The target is a GntR family transcriptional regulator from Streptomyces.

Target sequence: MTRPSRAAIIERKIRSGEYPPGTRLPGELTMTHEHKVGPGTVRRALDILRDRGLVVTVRARGSFVYDPLPPAPEM

Starting nanobody, numbered sequentially along its chain: QVQLVQSGGGLVQAGGSLRLSCAASVRVSTLALIGWYRQAPGKQRELVADIAMDGGINYADSGKGRFTISRDNAKNTVYLQMNRLKPEDTAVYYCHALSVRNGPYEAWGQGTQVTVSS

This is the structural model for those sequences.
């Protein structure tokens, strides 16, 4: 894979501190606008990040960056 | 485990003011959300206001413009200042915290009665 997926792009923002640990991510609509992709693409990216332990979604409260962050995957 | 201990509340005439306090057993700056809910008799518990870890504040419409939430990190306490109280503000008020440190975990205070008489 030579081009970063949307999940990888959001993970990079998390690890750079643009989305700090313990904070609430923007809503899916806001992220759709920020990343200039469709809502399905944002949803799939968030699913991947949840599976990797980077994001936790709390019903009626939103999605949050997990604290502590898991180690970055090897290249 | 987060413990929340509330103080304040009581009986007040319409138009009056009350300040609710909630002391946390952990640093409030590490909580994803901390804030206040209320439940009137026969109604569902509803958000009043909360503060996110980054300092972002959210107010429910019912108290907007009359209620102010604040956080004192040094005292590990969150406050709800309620001004121009109305009889419809009568409810049990609950402090609420959400932690995402090592999983999602919610904690609730013991509740305090606020009664606003006409």
């Amino acid at each position: 894979m030579t081009r970063p997926s949307r999940a990888a792009i959001i993970e990079r923002k998390i690890r750079s501190g643009e989305y700090p640990p313990g904070t609430r991510l923007p809503g899916e609509l806001t992220m759709t606008h920020e990343h200039k992709v469709g809502p399905g693409t944002v949803r799939r990216a968030l699913d991947i990040l949840r599976d990797r332990g980077l994001v936790v979604t709390v019903r009626a409260r939103g999605s949050f960056v997990y604290d502590p962050l898991p180690p970055a995957p090897e290249m | 485990q987060v413990q929340l201990v509330q103080s304040g509340g009581g009986l007040v005439q319409a138009g009056g003011s009350l300040r609710l306090s909630c002391a946390a057993s952990v640093r409030v700056s590490t909580l994803a959300l901390i804030g206040w809910y209320r439940q009137a008799p026969g109604k569902q518990r509803e958000l009043v206001a909360d503060i996110a870890m980054d300092g972002g504040i959210n107010y429910a419409d019912s108290g907007k413009g009359r209620f102010t939430i604040s956080r004192d990190n040094a005292k590990n306490t969150v406050y709800l200042q309620m001004n121009r109280l109305k009889p419809e503000d009568t409810a049990v008020y609950y402090c609420h915290a959400l932690s995402v440190r090592n999983g999602p975990y919610e904690a609730w205070g013991q509740g305090t009665q606020v009664t606003v008489s006409s």

Every structure described here, and every gain, loss or lack of effect, is computed rather than measured.

What does the nanobody substitution N58D do to complex formation with the target?

Prediction: Complex formation is essentially unaffected. Position 58, in CDR2, makes no lasting contact with the target as either asparagine or aspartate, so the added negative charge appears to have no partner. The starting design remains the incumbent, the best so far.

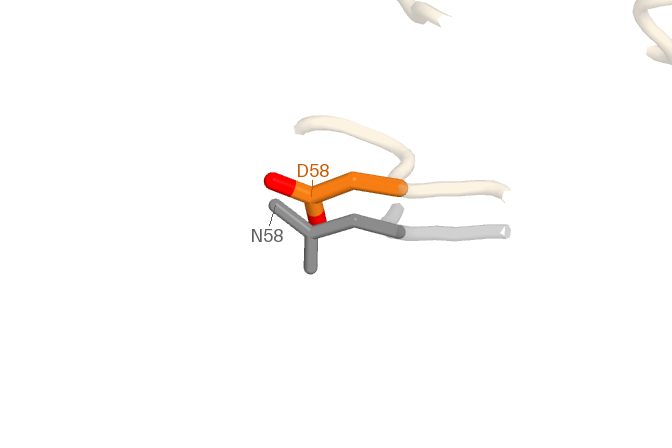
N58D, with no target residue near enough to draw; close-ups show the old side chain in gray, the new in orange and any target residues in blue. In every panel, a dashed line is a polar contact in that particular model; the description keeps to bonds found in a majority of the models.

Is the M53L mutant a weaker or stronger partner for the target?

Prediction: Apparently neither. Methionine at this CDR2 position rests against target G22 and T23, and leucine does the same. Either hydrophobic side chain seems able to cover the patch, and the incumbent keeps M53.

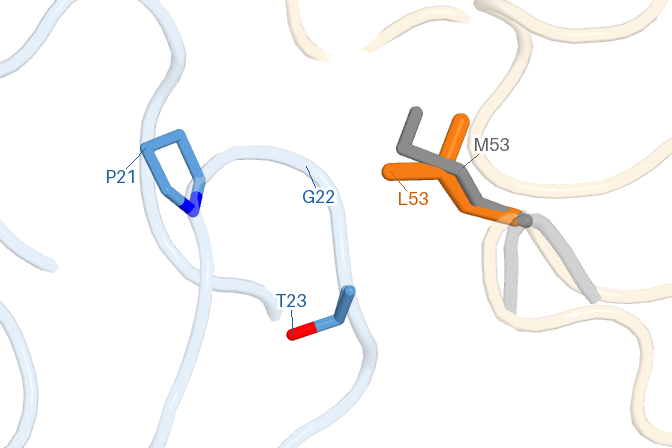
M53L beside target P21, G22 and T23.

What is the consequence of G103I for target engagement?

Prediction: Probably weaker engagement. The backbone of G103, in CDR3, hydrogen-bonds to target Y66, whereas the mutant cannot be placed reliably on the target. Glycine allows backbone shapes that are difficult for a β-branched residue, and the loop may need that freedom.

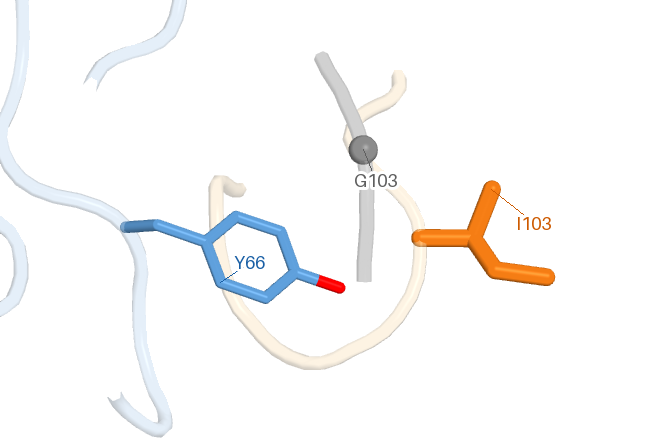
G103I beside target Y66.

How does N102W+G103V change affinity for the target?

Prediction: Probably lowers it. In the incumbent, these CDR3 residues make backbone hydrogen bonds, N102 to target D67 and G103 to target Y66. The mutant has no well-defined binding arrangement. Added bulk may distort the loop, though the two effects cannot be separated, and neither substitution is kept.

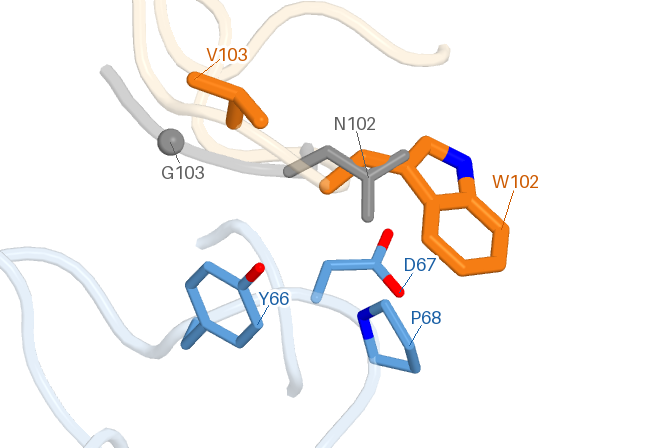
N102W+G103V with target Y66, D67 and P68.

What does L98V+P104F do to complex formation?

Prediction: Complex formation is strongly favoured, and this mutant becomes the incumbent. In CDR3, P104 touches only target V56, while F104 spreads across target V56, V58 and Y66. Nearby, L98 lies against target V58 and F64, but the shorter V98 only grazes V58.

The rest of the interface shifts too. Binder D50 gains a salt bridge to target R61, binder H96 loses its hydrogen bond to that arginine, and binder V100 moves from target V56 and F64 to Y66. The aromatic ring plausibly covers the hydrophobic strand surface better, with valine making room, but neither substitution can be credited alone.

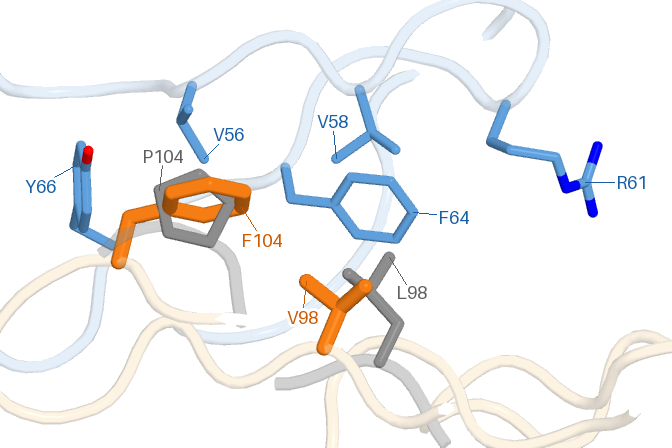
L98V+P104F among target V56, V58, R61, F64 and Y66.

Is the D50S+R101K mutant a weaker or stronger partner than the new incumbent?

Prediction: Weaker, it appears. Serine at CDR2 position 50 gives up the salt bridge to target R61, and binder H96 comes to lie against that arginine. In CDR3, K101 preserves the salt bridge to target D67 but lacks the close packing of R101. Either loss could matter, and both substitutions are dropped.

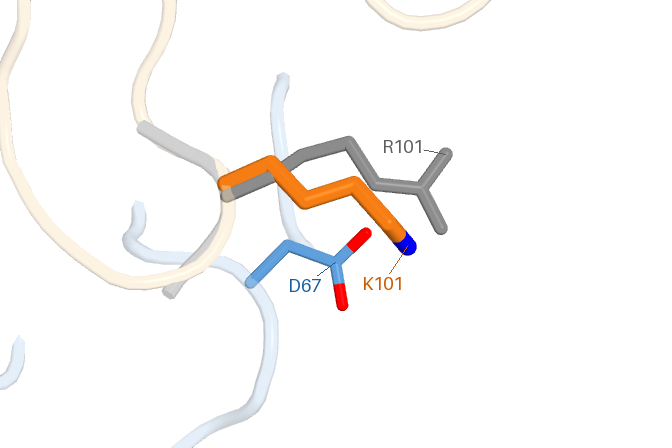
R101K beside target D67.

What is the consequence of N58D for engagement, now that L98V+P104F is in place?

Prediction: Probably stronger engagement, and N58D joins the incumbent. In this background, binder N58 already leans on target R61. Aspartate keeps that contact and adds salt bridges to target R24 and R61. The same substitution is neutral in the starting design, which suggests that the charge helps only once it lies within reach of these arginines.

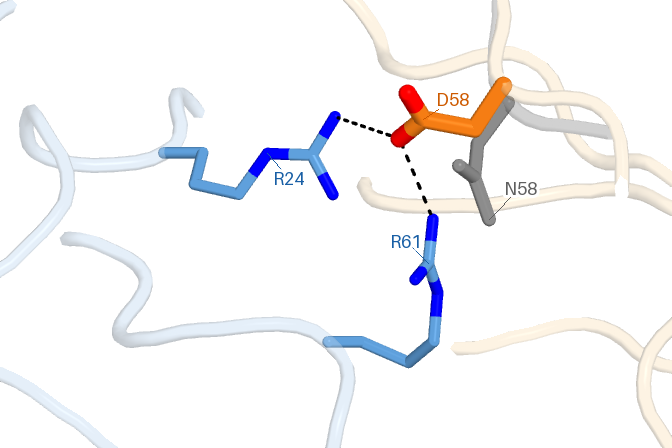
N58D with target R24 and R61.

How does V100I+N102I change affinity for the target?

Prediction: Probably lowers it sharply. Binder V100 nestles against target G22 and Y66, and both it and N102 form backbone-to-backbone hydrogen bonds with target D67. With two isoleucines, no dependable complex emerges. Extra bulk may disturb this close pairing, though either substitution could be responsible.

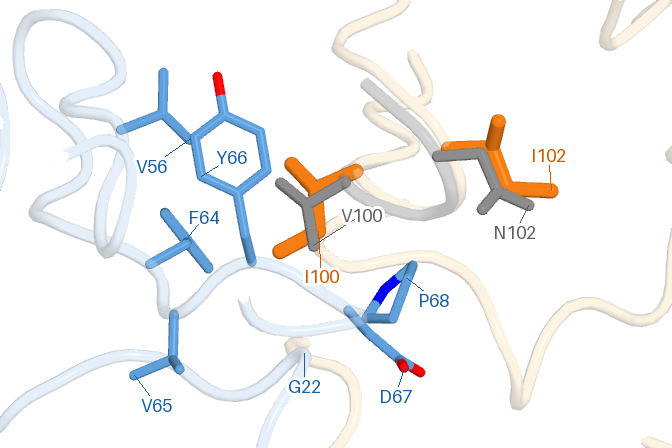
V100I+N102I with target G22, V56, F64, Y66 and D67.

What does G56I do to complex formation?

Prediction: Complex formation is about the same. G56, in CDR2, has no persistent contact with the target, and isoleucine merely brushes target R24. So glancing a contact seems to add little, and the glycine stays.

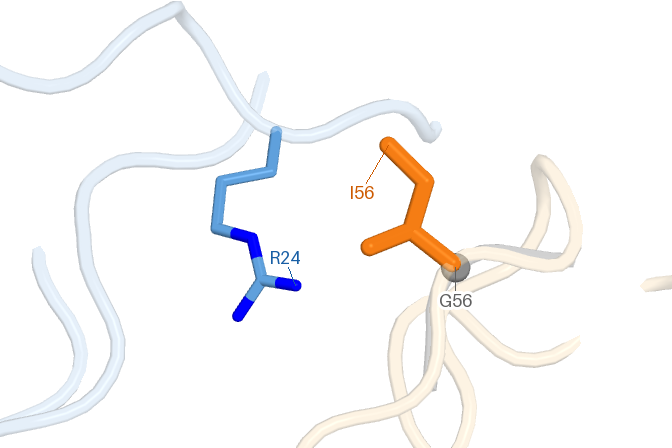
G56I beside target R24.

Is the V100F mutant a weaker or stronger partner for the target?

Prediction: Much weaker, it appears. Valine fits against target G22 and Y66 while its backbone bonds to target D67. The mutant's position on the target is uncertain, but a ring may simply be too large where the two backbones approach so closely.

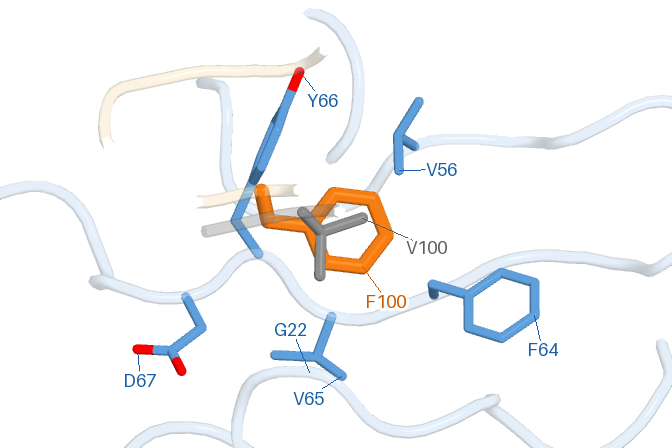
V100F among target G22, V56, F64, Y66 and D67.

What is the consequence of A32P+G103D for target engagement?

Prediction: Probably weaker engagement. In CDR1, P32 retains alanine's contact with target F64 and also reaches target G22, which binder V100 no longer touches. D103 skims target Y66, as glycine does in the incumbent. Proline may displace V100, or CDR3 may miss its flexible glycine; the contacts do not settle which.

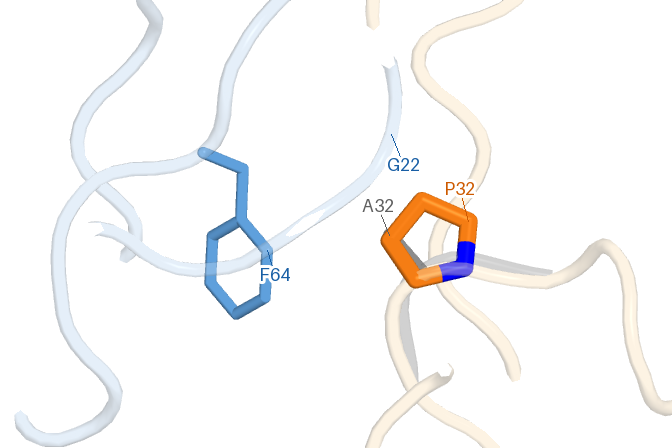
A32P beside target G22 and F64.

How does D50P+V100I change affinity for the target?

Prediction: Probably lowers it greatly. Proline removes the charge that pairs with target R61 and could strain the nanobody's backbone, while isoleucine enlarges the side chain lying against target G22 and Y66. The resulting complex is too uncertain to show which matters more.

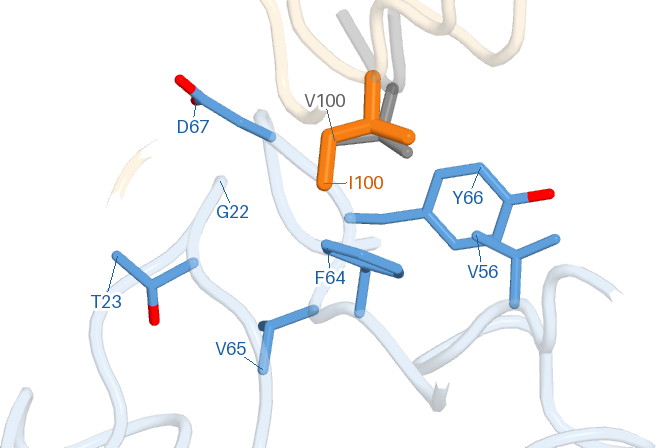
V100I among target G22, T23, V56, F64, Y66 and D67.

What does A32L+F104Y do to complex formation?

Prediction: Complex formation is strongly disfavoured. Binder A32 sits against target F64, and binder F104 covers target V56, V58 and Y66. The mutant finds no clear placement. Leucine may crowd the first site, or tyrosine's hydroxyl may suit the second poorly, but this pair cannot distinguish the two.

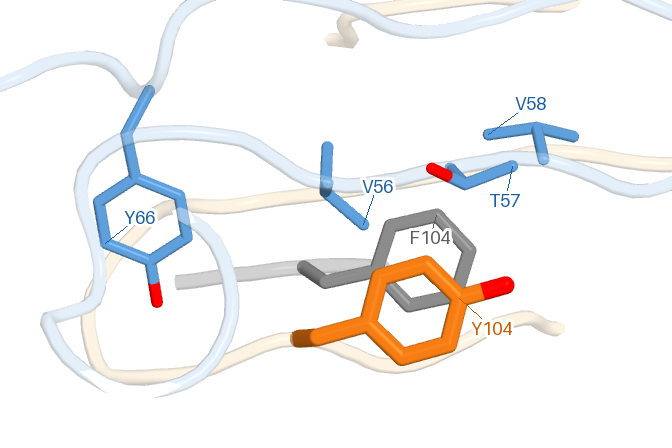
F104Y with target V56, T57, V58 and Y66.

Is the N102V mutant a weaker or stronger partner for the target?

Prediction: Weaker, it appears. Both residues make the same backbone hydrogen bond to target D67, so the contacts do not explain the loss. Asparagine may simply suit the shape of this loop better than a branched, hydrophobic residue.

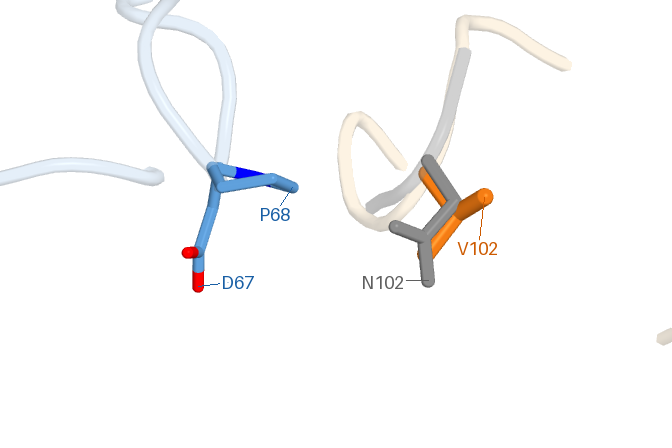
N102V beside target D67 and P68.

What is the consequence of D50K for target engagement?

Prediction: Probably far weaker engagement. Binder D50 forms a salt bridge with target R61, and the lysine mutant has no trustworthy fit. A longer, positively charged side chain would both forfeit that bridge and plausibly repel the arginine.

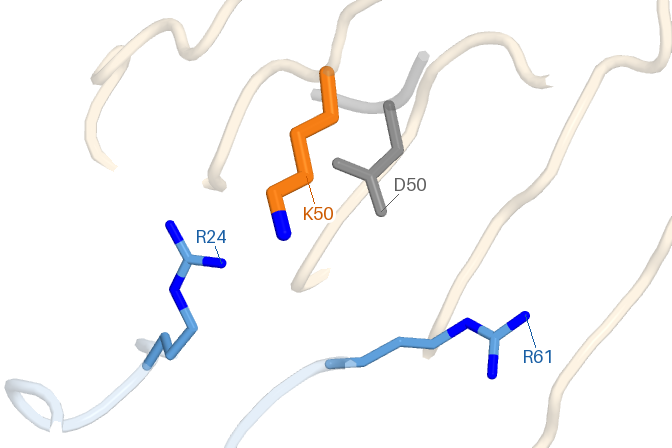
D50K with target R24 and R61.

How does D58W+V100L change affinity for the target?

Prediction: Probably lowers it substantially. Tryptophan cannot replace aspartate's salt bridges to target R24 and R61, and leucine lengthens the side chain beside target G22 and Y66. How this mutant would sit is unclear, and both substitutions may contribute.

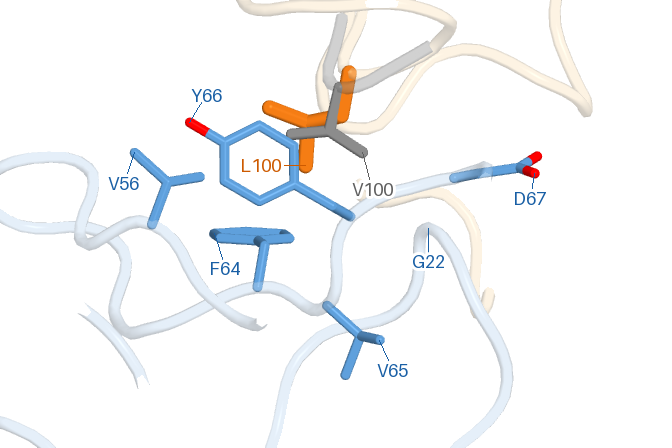
V100L with target G22, V56, F64, Y66 and D67.

What does L33E do to complex formation?

Prediction: Complex formation is heavily disfavoured. L33, in CDR1, lies against target R61 and F64. Glutamate could in principle pair with the arginine, yet no convincing arrangement appears. The site seems to need a nonpolar side chain, and another acid near binder D50 and D58 may be costly.

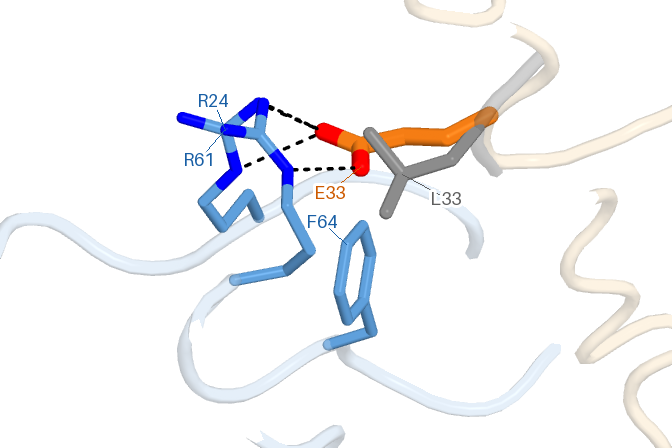
L33E among target R24, R61 and F64.

Is the mutant with V100L alone a weaker or stronger partner for the target?

Prediction: Far weaker, it appears. Leucine keeps the backbone bond to target D67 and the contact with target Y66, but trades target G22 for V56 and F64. Meanwhile, binder F104 loses its contacts with target V58 and Y66. The longer side chain seems to push the ring off its patch, and crowding would fit the losses in every mutant that enlarges position 100.

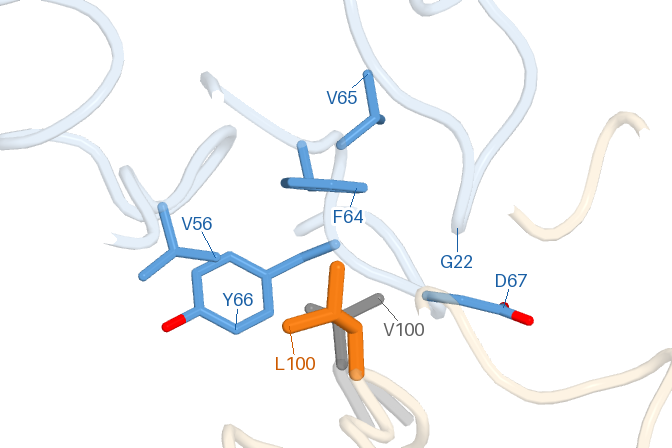
V100L among target G22, V56, F64, V65, Y66 and D67.

What is the consequence of A32L alone for target engagement?

Prediction: Probably much weaker engagement. Alanine's methyl group meets target F64, whereas the leucine mutant has no settled position on the target. Space here is probably tight, and A32L is enough to cause a large loss without F104Y.

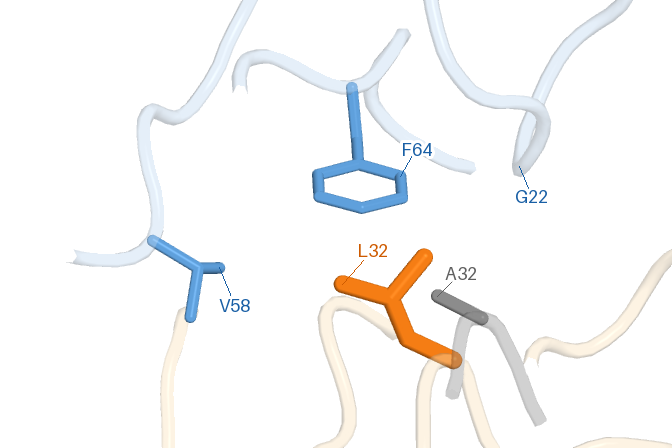
A32L with target G22, V58 and F64.

Which design is best overall?

Prediction: The nanobody carrying N58D+L98V+P104F, which is expected to be a far better partner than the starting design. Its interface is modelled with moderate confidence.

Final sequence: QVQLVQSGGGLVQAGGSLRLSCAASVRVSTLALIGWYRQAPGKQRELVADIAMDGGIDYADSGKGRFTISRDNAKNTVYLQMNRLKPEDTAVYYCHAVSVRNGFYEAWGQGTQVTVSS

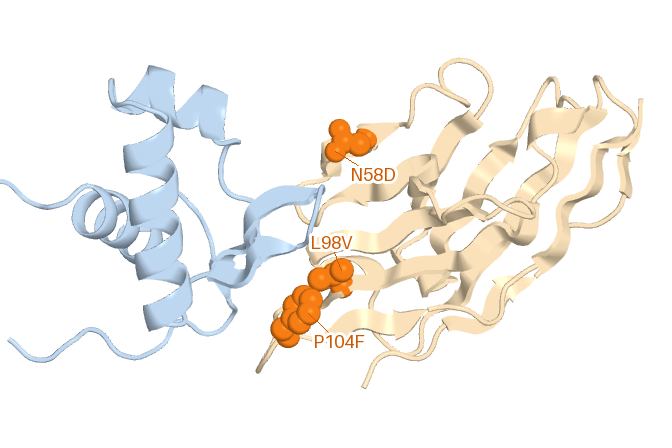
The final complex, with the target in pale blue, the nanobody in pale orange and the side chains from N58D+L98V+P104F as orange spheres.

What does this target want from a binder?

The predictions favour hydrophobic cover for the strand surface formed by target V56, V58 and Y66, supplied by binder F104 together with the compact V98. They also favour aspartates at binder positions 50 and 58, both pairing with target R61 and the latter with target R24 as well. D58 helps only after L98V+P104F is in place.

Elsewhere, fit seems to matter more than size. The preferred binder residues are a small A32 and a nonpolar L33 against target F64, valine at 100, and N102 and G103 in a loop whose backbone pairs with target D67. Positions 53 and 56 tolerate leucine and isoleucine respectively, without gain. The predictions argue against enlarging positions 32 or 100, putting an acid at 33, removing or reversing the charge at 50, and placing branched or bulky residues at 102 and 103.